# Mutating a minibinder against a DUF3168 protein

The target is a DUF3168 domain-containing protein from Betaproteobacteria.

Target sequence: MSLFALVKASPACTALLGANPVRLFEFGTAPELQTLPYATYQELYVRPANVLEGAPSTDHVKYQIDLWSTTATEARALGKAIRRAIDSVGIVTFFQNTFDHEARLYRITLHYHQLERIEP

Starting binder: SEEEFEEAFQFFISDVYEDRKNNNDPNVYFYLPPEEGDYDDDKDLIPAEGMTEEEFKELAKKLRKKFRKLFQ

Structure prediction before any mutation:
Amino acid sequence: MSLFALVKASPACTALLGANPVRLFEFGTAPELQTLPYATYQELYVRPANVLEGAPSTDHVKYQIDLWSTTATEARALGKAIRRAIDSVGIVTFFQNTFDHEARLYRITLHYHQLERIEP
Amino acid sequence: SEEEFEEAFQFFISDVYEDRKNNNDPNVYFYLPPEEGDYDDDKDLIPAEGMTEEEFKELAKKLRKKFRKLFQ
């Protein structure tokens, strides 16, 4: 299940990101003057699990997720909601909280590792 | 197979270990995965700054447990 689908299905996530639309955008596609908080995601890599024929395999996808807010507290709350939403298919391993002086926003960067089971 | 798991986990944990190079940044943390999905930022965030090899090994053990549940 995609990151977007998991977030959209999470009431805790949509309470912060909205619903119809959910303010989760692919990197570089967020509209200007976006309502806060919002999030972006970017695939950093995809590692296919194997080349063996006839056996189930697991793909590993790594995402960078950036959470944007005027407050660190709101950004942390969104990060917690996302971790809960993805728990069944992935692991968030990395957290960095910065203030982006150009945007004048708090940015929390997460590394999300998703495991996708592939049937032969 | 256990061989596929080990290869996949070693790739994953090596990537996590590379993030450890940010161990001089006070704004960087690792997440400790809870066993039952009961997330608590006060307990789950572990500072990267000053993290010892022993502390990373403990994190890696917990990550291995979670990774195995997902890899199945």

Every structure and effect described here is a computed prediction, not a measurement.

## 1. p.Tyr31Phe

The template, meaning the best design so far, is initially the starting binder. Its Tyr31, in strand 1, lies against target Arg83 and Val92 through Phe95, pairing backbones with Thr93.

With phenylalanine, predicted affinity falls, and the mutation is dropped. Backbone pairing survives, but packing against target Thr93 and Phe94 does not, so the hydroxyl may help seat the ring.

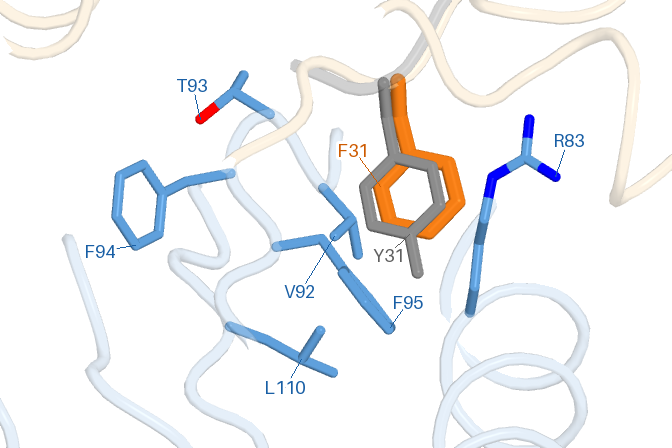
Binder p.Tyr31Phe, old side chain gray and new orange, with target residues including Arg83, Thr93 and Phe94 in blue. Only one of the repeated predictions is pictured each time, with dashes for its possible hydrogen bonds; the description keeps to bonds found in a majority of the models.

## 2. p.Glu4Ile and p.Phe12Asn

In helix 1, binder Glu4 grazes target Asn50 and Pro56, while Phe12 rests against target His60, Thr93 and His113.

This mutant scores far below the template and is discarded. Ile4 remains peripheral, and Asn12 hydrogen-bonds to both histidines but leaves Thr93. Polar bonds probably replace aromatic packing poorly here, although neither mutation is tested alone.

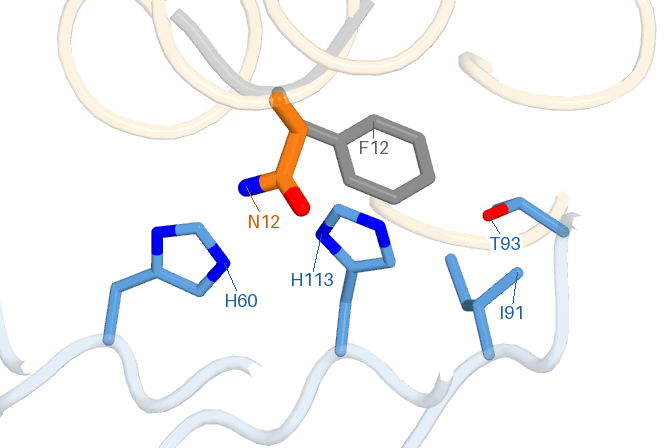
Binder p.Phe12Asn with target His60, Ile91, Thr93 and His113.

## 3. p.Phe30Leu

Binder Phe30, in strand 1, only brushes target Thr93.

Leucine is predicted to be harmless, but a tie leaves the template unchanged. It lightly touches target Thr93 and Phe94, suggesting that the ring contributes little.

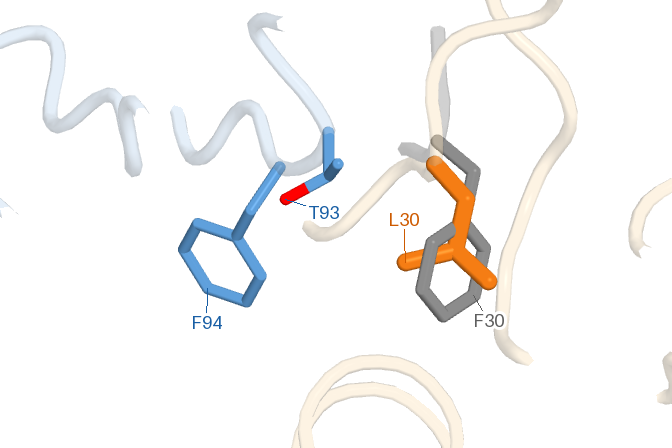
Binder p.Phe30Leu with target Thr93 and Phe94.

## 4. p.Phe11Glu and p.Gln72Arg

Binder Phe11, in helix 1, sits against target Tyr45, Arg47 and His60. The backbone of the binder's terminal Gln72 hydrogen-bonds to target Arg117.

Predicted binding is weaker, so the template stands. The binder shifts, Glu11 merely skims target Arg47 and Asn50, and Arg72 finds no lasting partner. Lost ring packing is a plausible cause, but the two effects cannot be separated.

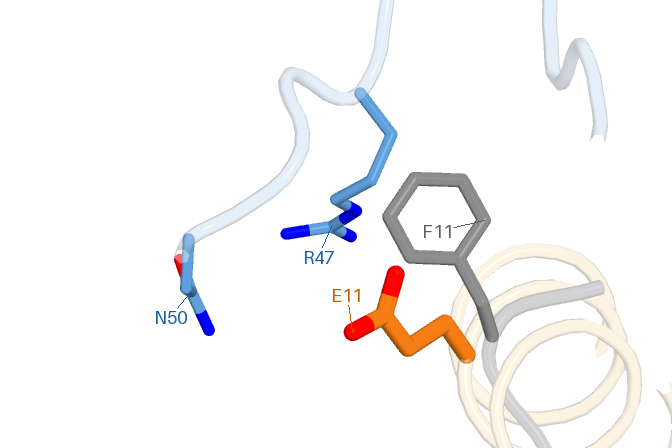
Binder p.Phe11Glu with target Arg47 and Asn50, the old binder overlaid on the new pose.

## 5. p.Tyr39Phe

Binder loop residue Tyr39 lies along target Arg83, Arg84 and Asp87, hydrogen-bonding to the aspartate.

The mutant scores about level with the template and is not adopted. Phenylalanine keeps the packing without the hydrogen bond, so the hydroxyl appears dispensable.

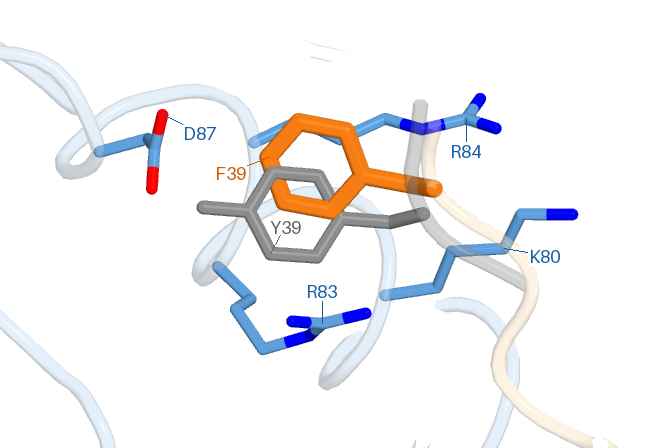
Binder p.Tyr39Phe with target Lys80, Arg83, Arg84 and Asp87.

## 6. p.Asp19Phe and p.Leu70Asn

Binder Asp19, in helix 1, touches target Phe94 and hydrogen-bonds to His111. Binder Leu70, in helix 2, covers target Val89, Gly90, Ile91 and Leu115.

The result is a poorer predicted binder and is set aside. Phe19 keeps both neighbours but loses the hydrogen bond. Asn70 retains only target Gly90, bonding to its backbone. An amide probably suits this hydrophobic patch badly, though either mutation could be responsible.

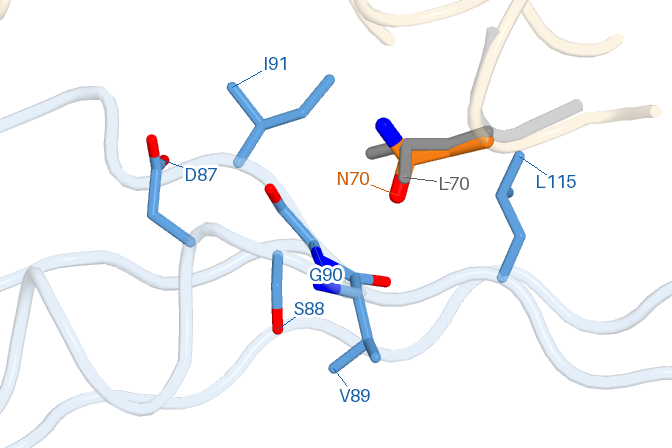
Binder p.Leu70Asn with target Val89, Gly90, Ile91 and Leu115.

## 7. p.Phe71Leu

Binder Phe71, in helix 2, leans on target Thr58.

Predicted affinity holds steady, and the template stays. Leu71 reaches target Thr58 and Leu115, and its backbone takes over the bond to target Arg117 from binder Gln72. An aliphatic side chain seems sufficient.

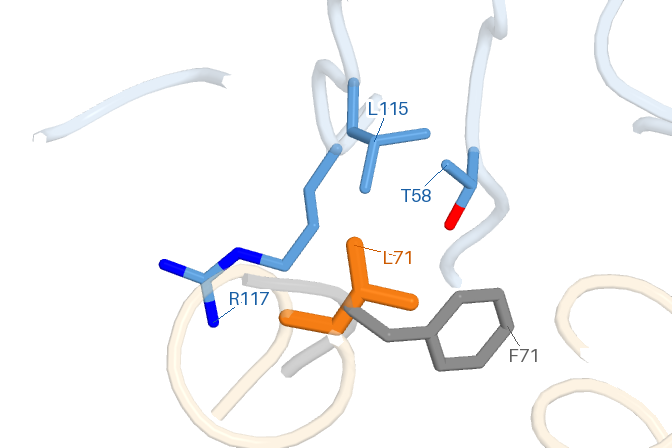
Binder p.Phe71Leu with target Thr58, Leu115 and Arg117.

## 8. p.Leu70Ala

Binder Leu70, which spans target Val89, Gly90, Ile91 and Leu115, now changes alone.

Alanine is predicted to be harmful and is not kept. It reaches only Val89, suggesting that this patch needs hydrophobic bulk. Some distant contacts also disappear, including binder Asp44's salt bridge to target Arg83.

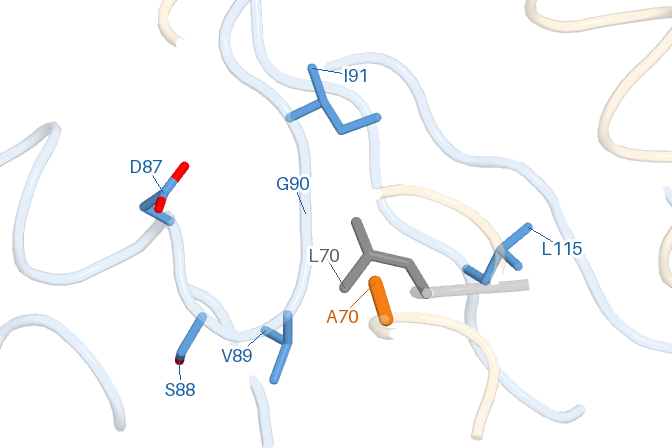
Binder p.Leu70Ala with target Val89, Gly90, Ile91 and Leu115.

## 9. p.Asp19Glu

This mutation lengthens binder Asp19, beside target Phe94 and His111, while preserving its charge.

Predicted binding is much the same, so aspartate stays. Glu19 keeps those contacts and adds a salt bridge to target Lys62. Losses elsewhere, such as binder Asp15's packing against target His113, may offset it.

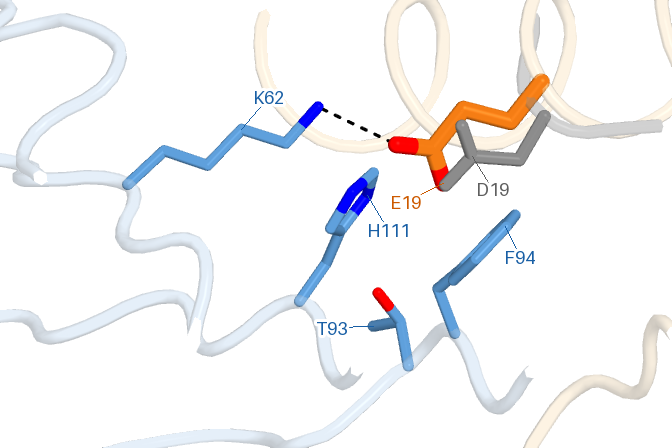
Binder p.Asp19Glu with target Lys62, Phe94 and His111.

## 10. p.Tyr29Trp and p.Asp41Ser

Binder Tyr29, in strand 1, rests on target Phe95 and pairs with its backbone. Binder loop residue Asp41 forms a salt bridge with target Arg83.

Together the mutations are predicted to be harmless, without displacing the template. Trp29 preserves the tyrosine's interactions, while Ser41 disengages. Either the bridge matters little or the tryptophan compensates.

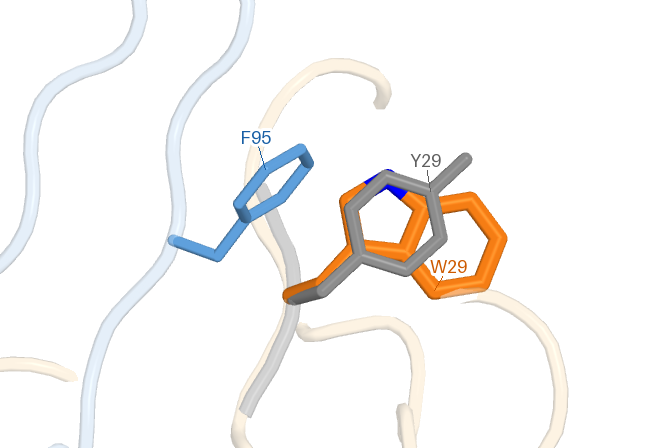
Binder p.Tyr29Trp with target Phe95.

## 11. p.Asn27Leu

Binder loop residue Asn27 touches target Asn97, and their backbones share a hydrogen bond.

Predicted affinity hardly moves, and asparagine is retained. Leu27 loses the packing but keeps the backbone bond, which may be the more important interaction.

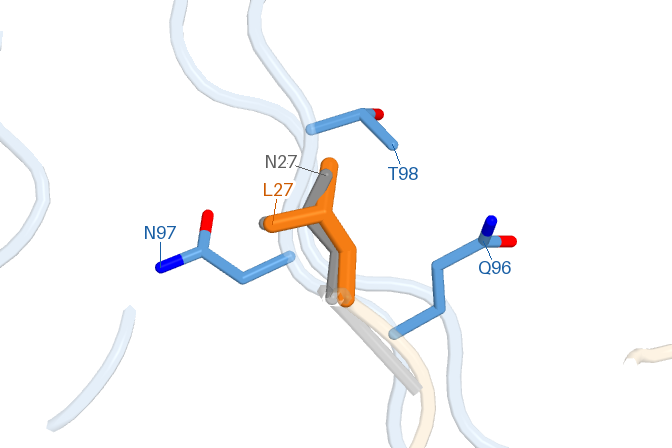
Binder p.Asn27Leu with target Gln96, Asn97 and Thr98.

## 12. p.Leu32Thr and p.Asp44Gln

Both binder loop residues meet target Arg83: Leu32 faintly, Asp44 through packing and a salt bridge.

The mutant scores above the template and replaces it. Thr32 has no persistent target contact, and Gln44 hydrogen-bonds to Arg83. Elsewhere, binder Asn23 and Asn27 engage target Phe94 and Gln96, respectively. The loops may settle more favorably, but neither mutation can be credited alone.

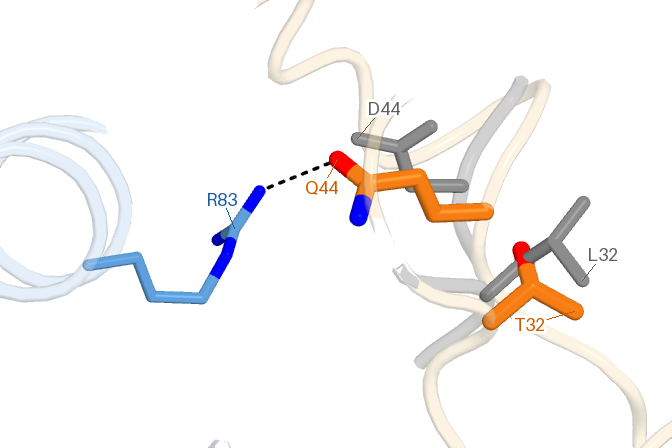
Binder p.Leu32Thr and p.Asp44Gln with target Arg83.

## 13. p.Tyr39Phe

In the new template, binder Tyr39 still contacts target Arg83, Arg84 and Asp87, and now also Lys80.

Predicted affinity rises, and Phe39 is carried forward. It preserves the packing and a backbone hydrogen bond to Lys80, giving up the bond to Asp87. The contacts do not explain the gain. Since the same mutation is neutral in mutant 5, its effect seems to depend on the surrounding sequence.

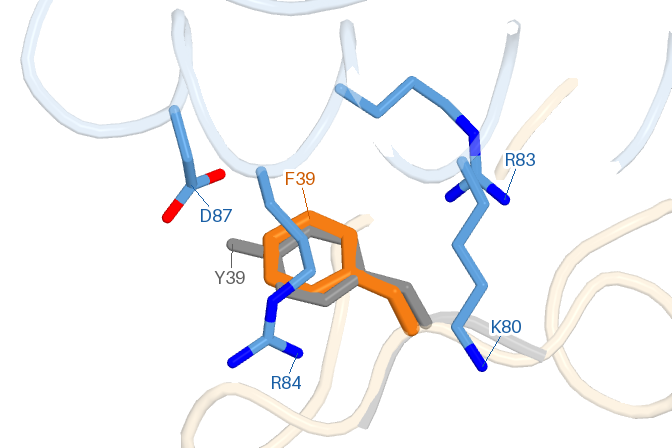
Binder p.Tyr39Phe with target Lys80, Arg83, Arg84 and Asp87.

## 14. p.Glu4Arg

This mutation reverses the charge of binder Glu4, which just grazes target Pro56.

It is predicted to be helpful and joins the template. Arg4 hydrogen-bonds to the proline's backbone. That is a likely reason, since arginine can donate a hydrogen bond to a carbonyl and a carboxylate cannot.

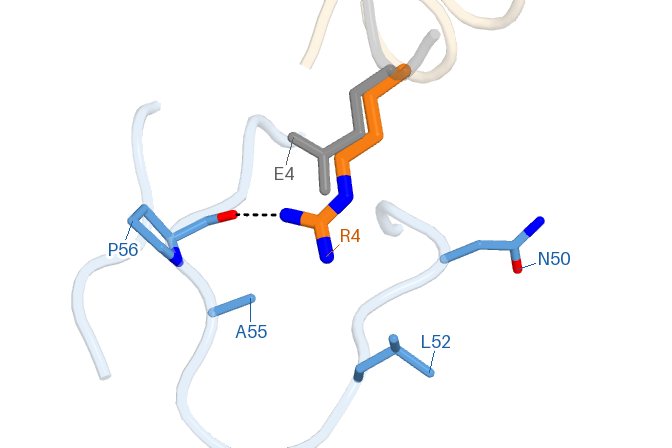
Binder p.Glu4Arg with target Asn50, Leu52, Ala55 and Pro56.

## 15. p.Asp41Glu

Binder Asp41 now forms salt bridges with target Arg76 and Arg83.

Glutamate leaves predicted binding about the same and is not adopted. The bridges persist, so the loop apparently accommodates either length of acid.

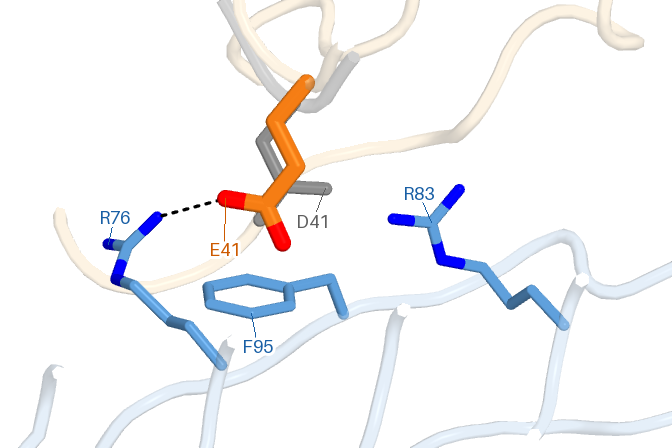
Binder p.Asp41Glu with target Arg76, Arg83 and Phe95.

## 16. p.Phe39Lys

Binder Phe39 nestles among target Lys80, Arg83, Arg84 and Asp87.

Lysine makes a poorer predicted binder, so phenylalanine remains. Lys39 has no stable hold on the target. It lacks the flat ring shared by tyrosine and phenylalanine, and the basic residues nearby probably repel it.

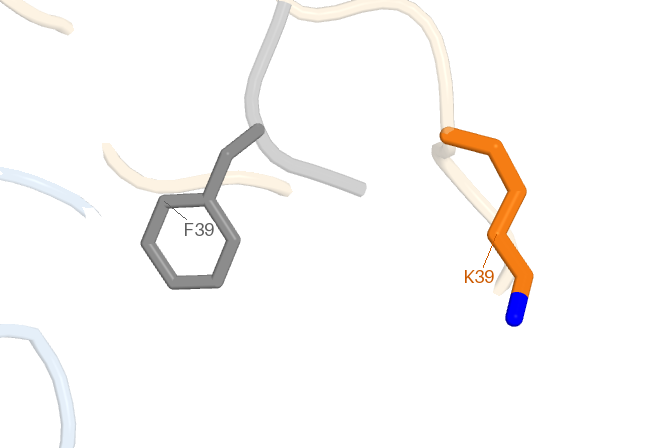
Binder p.Phe39Lys, with the old binder overlaid on the new pose.

## 17. p.Leu70Phe

Binder Leu70 now lies over target Ser88 through Ile91, and Leu115.

The mutant roughly ties with the template, which is retained. Phe70 covers the same residues. Together with the alanine and asparagine mutants, this suggests that hydrophobic bulk matters more than exact shape.

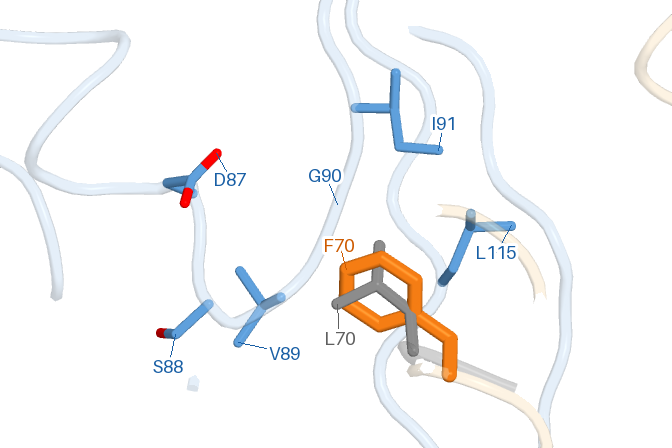
Binder p.Leu70Phe with target Asp87 through Ile91, and Leu115.

## What the target wants from a binder

The best design is mutant 14, carrying p.Glu4Arg, p.Leu32Thr, p.Tyr39Phe and p.Asp44Gln. It scores far above the starting binder, and its interface is predicted with confidence.

Final binder: SEERFEEAFQFFISDVYEDRKNNNDPNVYFYTPPEEGDFDDDKQLIPAEGMTEEEFKELAKKLRKKFRKLFQ

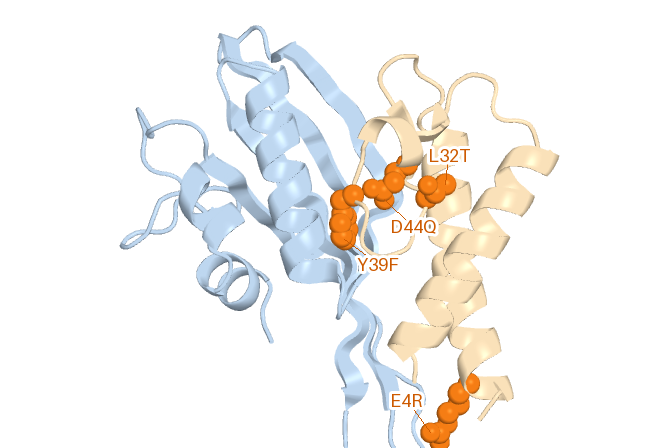
The final complex, target pale blue and binder pale orange, with side chains that differ from the start as orange spheres.

The predictions favor a binder whose strand pairs with the target backbone at Thr93 and Phe95, with tyrosine preferred over phenylalanine at binder position 31. In helix 1, binder Phe11 and Phe12 cover the surface around target His60, although the evidence for keeping them comes from double mutants. Binder position 70 needs a large hydrophobic residue, leucine or phenylalanine, over target Ile91 and Leu115. Binder position 39 needs a ring against the target helix, preferably phenylalanine in the final background.

Among polar residues, the predictions favor binder Arg4 reaching the backbone of target Pro56, and binder Thr32 together with Gln44. Either acid serves at binder positions 19 and 41, and positions 27, 30 and 71 tolerate leucine. The predictions argue against shrinking residue 70 to alanine, placing lysine at 39, or trading well-packed rings for polar side chains.